# Fitting a nanobody to a charged surface on a bacterial toxin

A surface that mixes charged and nonpolar side chains poses a chemical problem: covering its greasy parts also strips water from nearby charges, which then need new partners. Our target, a bacterial toxin or one domain of it, presents such a surface across helices, strands and loops. The binder is a nanobody.

Target sequence: MPGYRITPRAKADLKNIGRYTLKIWGKQQRDIYLKNLDQRFAWLAENPCLGKHRPDIEEGYYCFPQGSHLVFYLLREDGIDIIGIPHQDMDILNYFNG

Starting nanobody: QVQLVETGGGLVQPGGSLRLSCAASGFDFEYYVLGWARQVPGKGLEWVSYITFMDLAYYQDSVKGRFTISRDNAKSTVYLQMNSLKPEDTAVYYCATTDGSRRRRRNSYSWGQGTQVTVSS

Backbone model:
């Protein structure tokens, strides 16, 4: 399937982001924030080389910022896999390794 | 366990319409990308359309403007509205999704059993 896929870790991140944004901003703003993430995922699937290569974390990892989060992904032959959506202030190595 | 069940196929004349439904269970439906693929007689499997978790829709060129994918998270159902049907749309249509991380196999998809669409005069 072309485009993007969402791994279990990234799905858990989306659920947590959805709960937090709902609590703080309400449903409408939660939906806007999630829609912006979705649009970024689709854009990265069409432009996978525009993210920052992060071999310091693990070979083949790429990232791109969106809102207060970092979108981490892997390249596929026909798209990308979204592998994590940590908050920009998190310890990224601990997020992936902890 | 993940289950996908397609309905809505049938025999239709050229220029007609059908609406396919895919009822899903066993996973957190709203966070998945879901798609439709078709097996055309004598050809391989090809992707027709997919819809993202916040409703961005994608279509292969041959169906753009004629087919519309949509999803209803409250019903855990994805739809494919097929208008202006042509004989070359004749195929078994499959609903599919993936979590992208099945440990036992690379690029694993969960598939329904398929529904036959036949466009013939």

All structures and binding effects here are computed predictions, and none is an experimental finding. Residues are numbered sequentially along each chain, not by an antibody scheme.

## 1. M54N/D55R

In the binder's CDR2 loop, Met54 lies against target Asp31, Leu34, Lys35 and Asp38, while binder Asp55 grazes Asp38. If the binder undergoes M54N/D55R, the complex is predicted to form much less readily. No reliable pose emerges. Losing methionine's packing may be responsible, but so may adding arginine. The starting design stays.

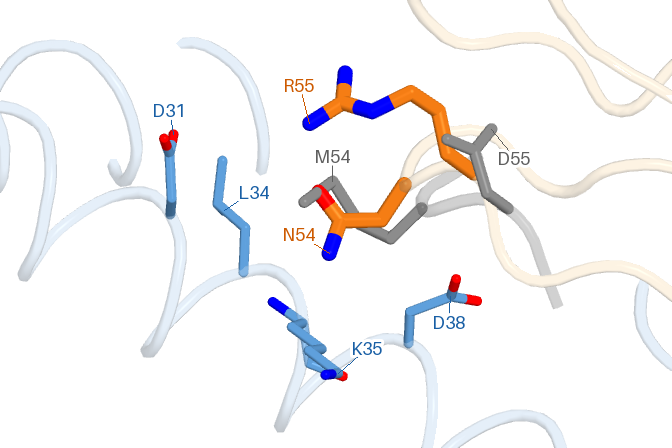
M54N/D55R beside target Asp31, Leu34, Lys35 and Asp38, with old side chains gray, new ones orange and target residues blue. Only one of the repeated predictions is pictured each time, with dashes for its possible hydrogen bonds; the text goes by what most predictions agree on, which may be fewer bonds.

## 2. T98D/S101P

In CDR3, Thr98 rests on target Arg5, and Ser101 has no lasting contact. The T98D/S101P variant engages the target more strongly in the model than the starting design does. Asp98 forms a salt bridge with target Arg5 and a backbone hydrogen bond to Lys11, while Pro101 meets target Arg5 and Asp81. Charge pairing and a stiffer loop could both contribute. Both changes are carried forward.

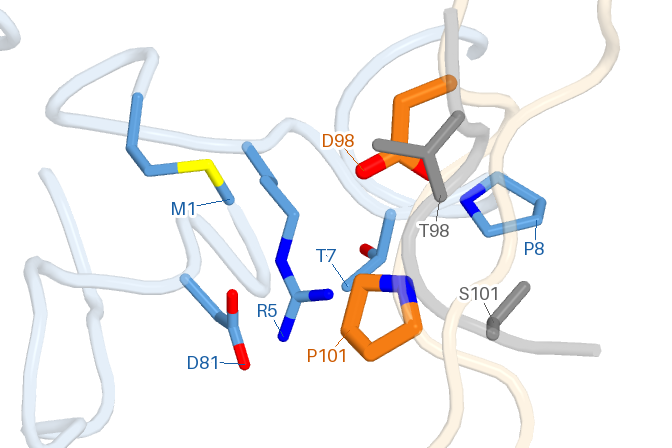
T98D/S101P with target Arg5, Thr7, Pro8 and Asp81.

## 3. Y50L/P101V

Binder Tyr50 covers target Met1 and Pro2 and hydrogen-bonds to the Gly3 backbone; Pro101 touches target Arg5 and Asp81. Owing to Y50L/P101V, the modelled complex weakens sharply. Leu50 retains only Met1, and Val101 has no steady partner. Leucine lacks tyrosine's reach and hydroxyl, and valine probably relaxes a useful bend. Neither is kept.

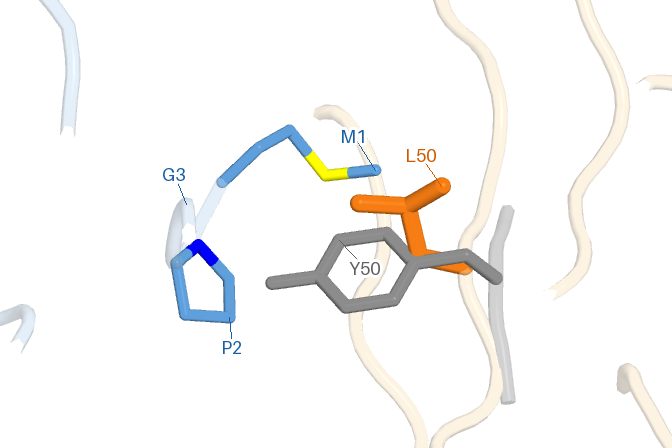
Y50L with target Met1, Pro2 and Gly3.

## 4. E30M/D98E

Binder Glu30 and Asp98 form salt bridges with target Arg30 and Arg5, respectively. With E30M/D98E, the complex is expected to form less readily than with the best design so far. Both bridges disappear, although Glu98 still touches Arg5. Methionine has no charge to offer, and glutamate's extra carbon may misplace its carboxylate.

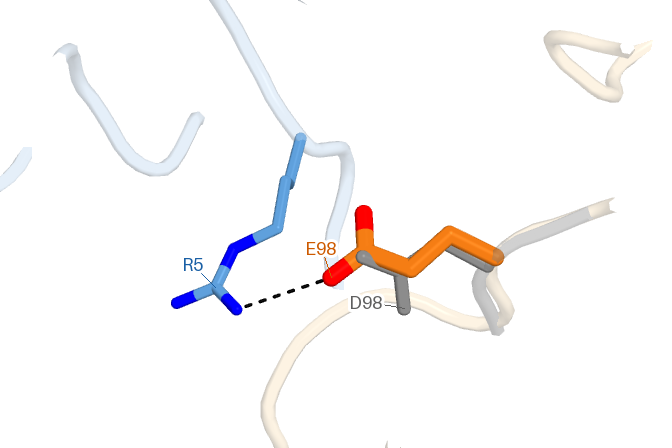
D98E with target Arg5.

## 5. Y31L/G100V

Tyr31 in CDR1 lies on target Leu14 and Lys15 and hydrogen-bonds to Arg30; binder Gly100 skims target Ile6, Thr7 and Lys11. The Y31L/G100V candidate is predicted to engage much less strongly than the best design so far. Leu31 touches target Lys11 and Lys15, and Val100 reaches Pro8, but polar links to Arg30 and Lys11 vanish. The new packing apparently cannot repay that loss.

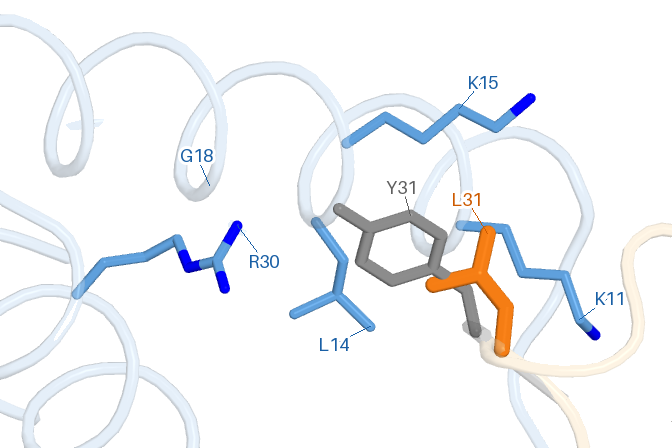
Y31L with target Lys11, Leu14, Lys15 and Arg30.

## 6. D98N/Y109W

Binder Asp98 pairs with target Arg5, and Tyr109 touches target Met1. Owing to D98N/Y109W, the computed complex weakens, so both are dropped. Asn98 only brushes target Arg5 and Lys11, while Trp109 settles on Pro2. Asparagine is similar to aspartate in size but neutral, which suggests that charge matters here, though tryptophan may share the cost.

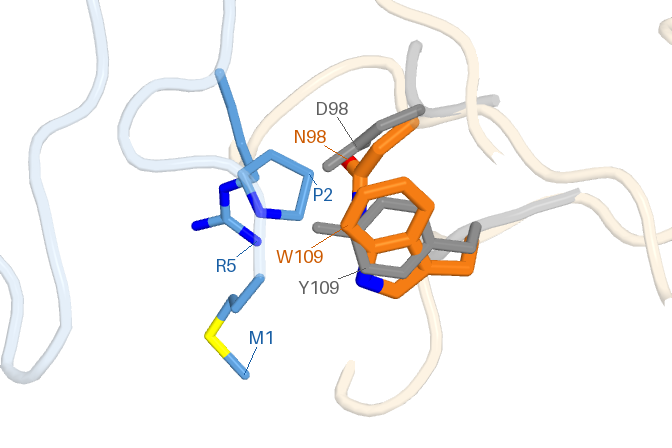
D98N/Y109W with target Met1, Pro2 and Arg5.

## 7. Y32L/F53L

Binder Tyr32 leans on target Lys11, and Phe53 sits among target Ile6, Leu14, Asp38 and Phe41. If the best design so far undergoes Y32L/F53L, the complex is predicted to form far less readily. Leu32 scarcely reaches Lys11, and Leu53 loses Ile6 and Phe41. Leucine is hydrophobic too, but it seems too small to replace these rings.

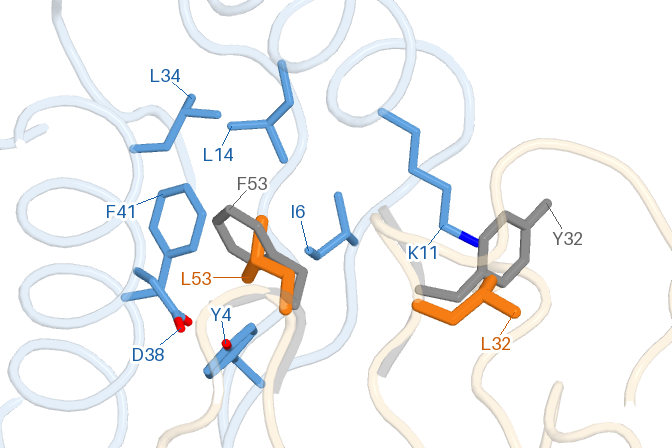
Y32L/F53L with target Ile6, Lys11, Leu14, Asp38 and Phe41.

## 8. M54L/D99Y

Binder Met54 lies along the target helix from Asp31 to Asp38, and Asp99 forms a salt bridge with target Lys11. The M54L/D99Y variant is modelled to engage far less strongly than the best design so far. Its placement is too uncertain to read contacts from. The lost charge and leucine's branched shape are both plausible causes.

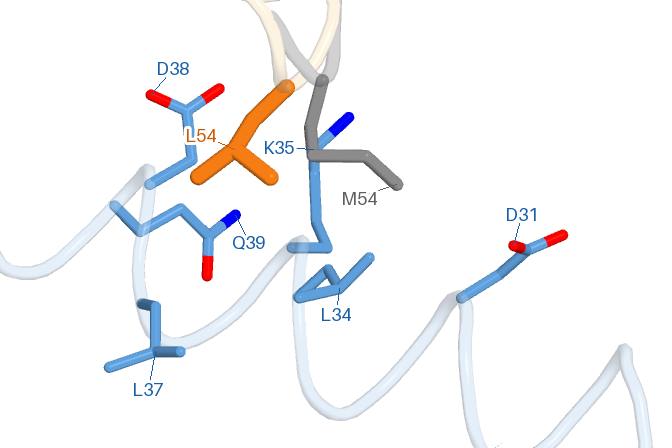
M54L laid onto the earlier design's pose, with target Asp31, Leu34, Lys35 and Asp38.

## 9. Y50R/R106K

Binder Tyr50 contacts target Met1, Pro2 and Gly3, whereas binder Arg106 has no regular partner. Owing to Y50R/R106K, the predicted complex weakens, and the candidate is set aside. Arg50 merely grazes target Tyr4, as Lys106 does Arg5. A flexible cation is probably a poor substitute for a ring against the target's N-terminus.

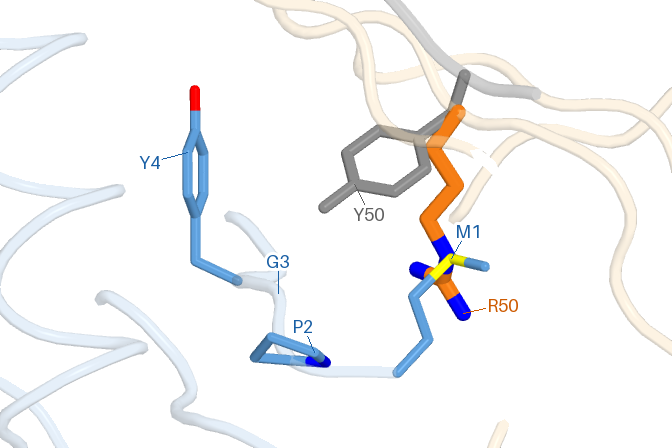
Y50R with target Met1, Pro2, Gly3 and Tyr4.

## 10. T52I/P101Y

Binder Thr52 touches target Tyr4 and hydrogen-bonds to Asp38; Pro101 rests on target Arg5 and Asp81. After T52I/P101Y, the complex is expected to form much less readily than with the best design so far. The binder adopts a different pose, with Ile52 against Asp38 and Tyr101 hardly meeting Arg5. The missing hydroxyl, the added bulk or both may displace it.

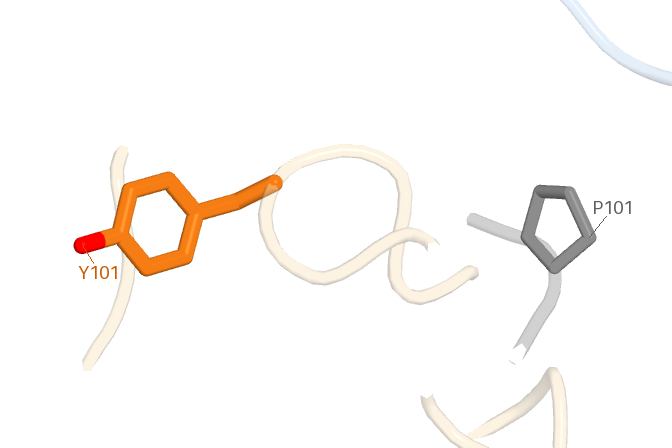
P101Y with the old binder laid onto the new pose, and no target residue near enough to draw.

## 11. E30G/M54D

Binder Glu30 pairs with target Arg30, and Met54 covers a target patch that includes Asp31 and Asp38. The E30G/M54D variant is predicted to engage much more weakly than the best design so far. The model finds no dependable pose. Glycine cannot make a salt bridge, and Asp54 would likely be repelled by the target's aspartates.

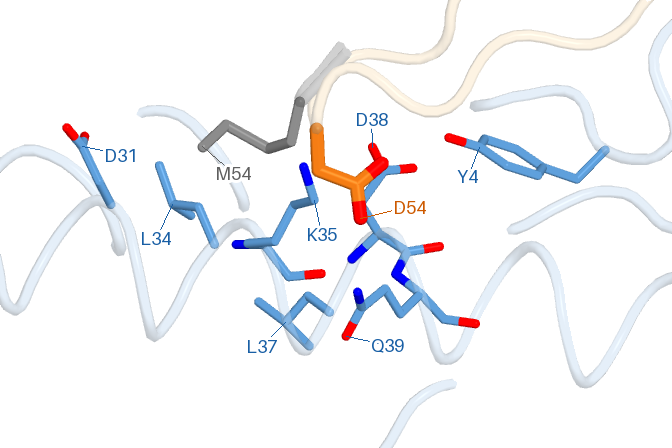
M54D laid onto the earlier design's pose, with target Asp31, Leu34, Lys35 and Asp38.

## 12. V33A/A57T

Binder Val33 touches target Tyr4, while binder Ala57 makes no sustained contact. Owing to V33A/A57T, the modelled complex strengthens greatly, and both changes are carried forward. Neither new residue steadily touches the target, so direct contacts do not explain the gain. Elsewhere some packing is lost, but binder Asp28 settles against target Lys15, Arg102 meets target Pro8, and the Arg106 backbone hydrogen-bonds to target Arg5. A smaller residue 33 may let the loops reseat, though Thr57 could also contribute.

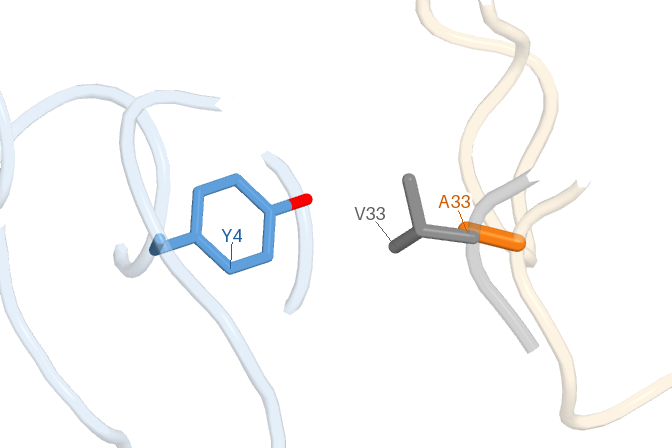
V33A with target Tyr4.

## 13. D98Q/R102W

Binder Asp98 links to target Arg5 and Lys11, and Arg102 touches target Pro8. If the new best design undergoes D98Q/R102W, the complex is predicted to form less readily. The pose shifts: Trp102 spreads from target Arg5 to Pro8, and Gln98 touches Met1 and Arg5 without a salt bridge. Broader packing seems not to make up for the lost polar links.

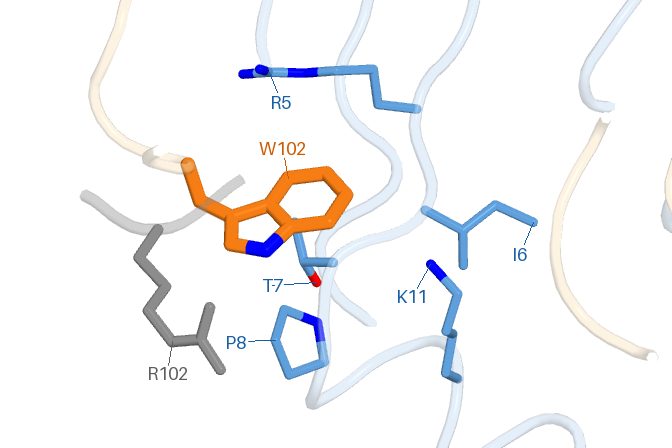
R102W with target Arg5, Ile6, Thr7 and Pro8.

## 14. L56P/D99L

Binder Leu56 lies on target Asp38 and Gln39, and the Asp99 backbone hydrogen-bonds to target Lys11. The L56P/D99L candidate is computed to engage far less strongly than the best design so far. In a shifted pose, Pro56 only skims Asp38, and Leu99 brushes target Arg5. Proline may distort CDR2, while Leu99 removes an acid near a target lysine.

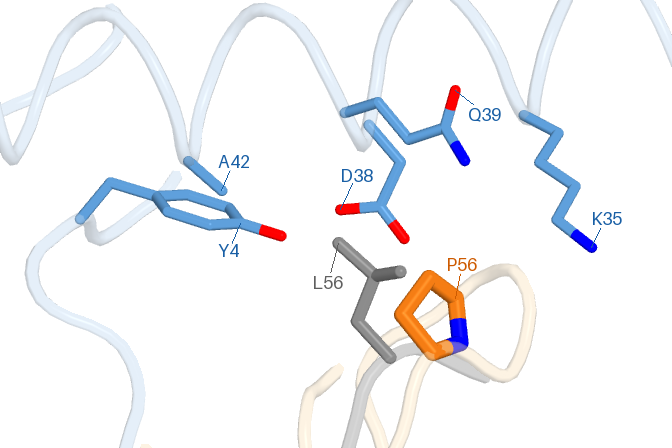
L56P with target Lys35, Asp38, Gln39 and Ala42.

## 15. M54Y/R106D

Binder Met54 packs along the target helix, with backbone hydrogen bonds to Lys35 and Asp38. Binder Arg106 now forms salt bridges with target Asp78 and Asp81, close to Arg5 and Arg76. Owing to M54Y/R106D, the predicted complex weakens greatly, and neither change is kept. In a different pose, Tyr54 touches target Leu14 and Leu34, and Asp106 has no stable partner. Ring bulk and charge reversal could each be at fault.

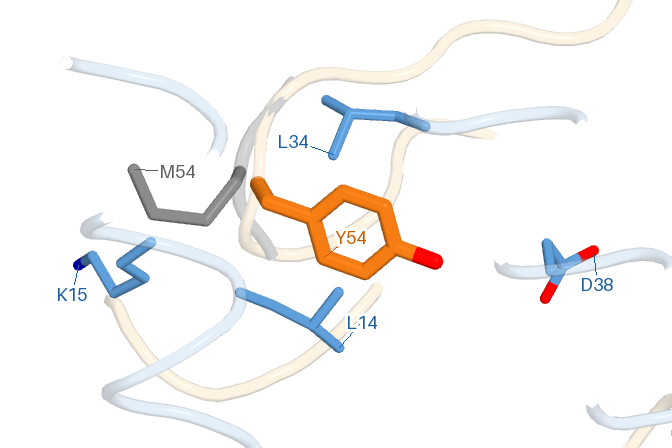
M54Y with the old binder laid onto the new pose, showing target Leu14, Lys15, Leu34 and Asp38.

## 16. Y32E/Y50L

Binder Tyr32 and Tyr50 rest on target Lys11 and Pro2, respectively. With Y32E/Y50L, the complex is expected to form far less readily than with the best design so far. Glu32 gains a salt bridge to Lys11 and Leu50 touches target Met1 and Pro2, so local contacts hardly explain the drop. Binder Arg106 loses its hydrogen bond to target Arg5, hinting at a wider disturbance.

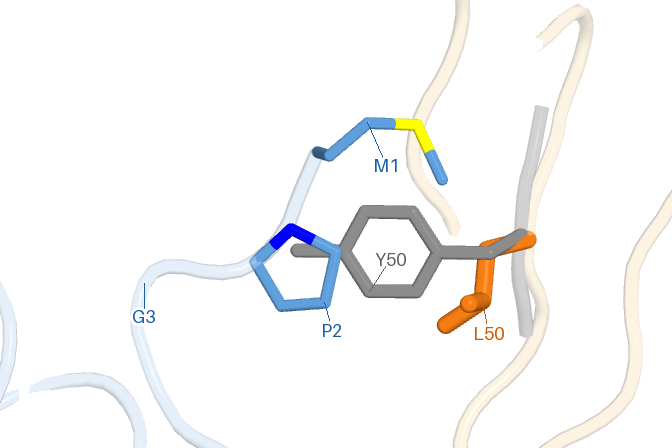
Y50L with target Met1, Pro2 and Gly3.

## 17. Y31H/Y32P

Binder Tyr31 contacts target Leu14, Lys15 and Arg30, and Tyr32 lies against target Lys11. The Y31H/Y32P variant is predicted to engage much less strongly than the best design so far. No trustworthy pose results. Histidine offers less surface for packing, and proline may bend CDR1 out of shape.

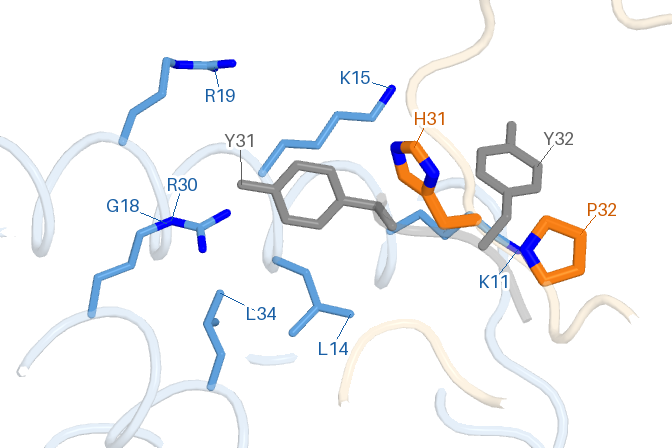
Y31H/Y32P laid onto the earlier design's pose, with target Lys11, Leu14, Lys15 and Arg30.

## 18. T52E/R106E

Binder Thr52 hydrogen-bonds to target Asp38, and Arg106 pairs with target Asp78 and Asp81. Owing to T52E/R106E, the modelled complex weakens severely, and both are discarded. Glu52 touches target Tyr4 but sits near the like charge of Asp38, while Glu106 only grazes target Arg5. Putting acids where the target already has them is the likely cost.

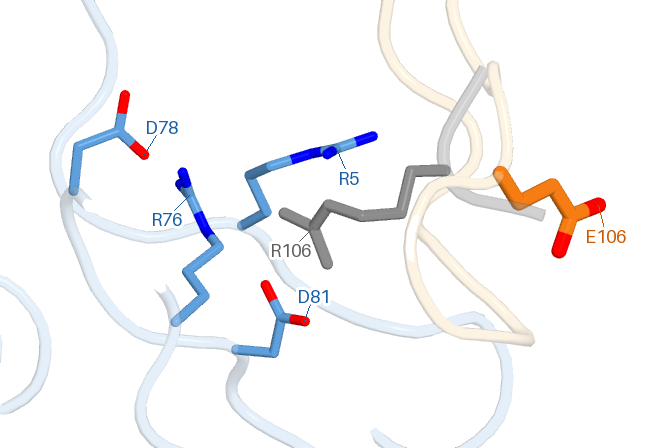
R106E with target Arg5, Arg76, Asp78 and Asp81.

## What this target wants from a binder

The best design overall is candidate 12, which carries V33A/A57T/T98D/S101P and is predicted to bind far better than the start.

Final nanobody: QVQLVETGGGLVQPGGSLRLSCAASGFDFEYYALGWARQVPGKGLEWVSYITFMDLTYYQDSVKGRFTISRDNAKSTVYLQMNSLKPEDTAVYYCATDDGPRRRRRNSYSWGQGTQVTVSS

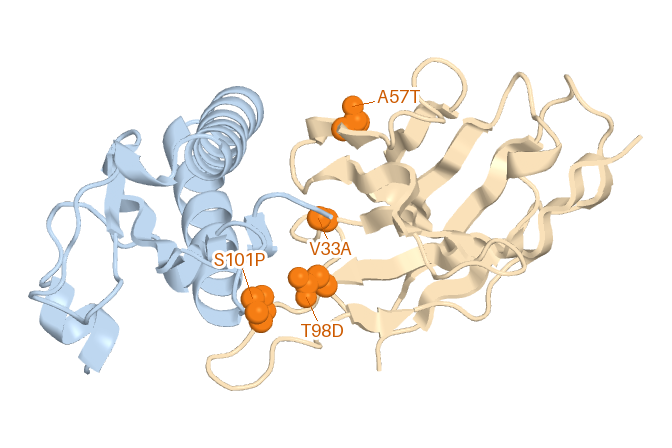
The whole final complex, with the target pale blue, the binder pale orange and side chains that differ from the start as orange spheres.

Because the changes come in pairs, preferences at single positions are inferences. In CDR2, the predictions favor aromatic Phe53 against target Ile6, Leu14 and Phe41, flexible Met54 and nonpolar Leu56 along the helix, and the small hydroxyl-bearing Thr52 beside target Asp38. They also favor tyrosines at binder positions 31, 32 and 50, covering target Leu14 and Lys15, Lys11, and Pro2, respectively.

Around this core, the favored charges match their local partners: binder Asp28, Glu30 and Asp98 face target Lys15, Arg30 and Arg5, while binder Arg103 faces target Glu58 and Arg106 faces Asp78 and Asp81. Short, charged Asp98 with rigid Pro101 is worth keeping as a pair, as is small Ala33 with Thr57.

The predictions argue against trading the contacting rings for leucine, placing acids at binder positions 52, 54 or 106, putting proline at 32 or 56, and giving up polar links for extra packing.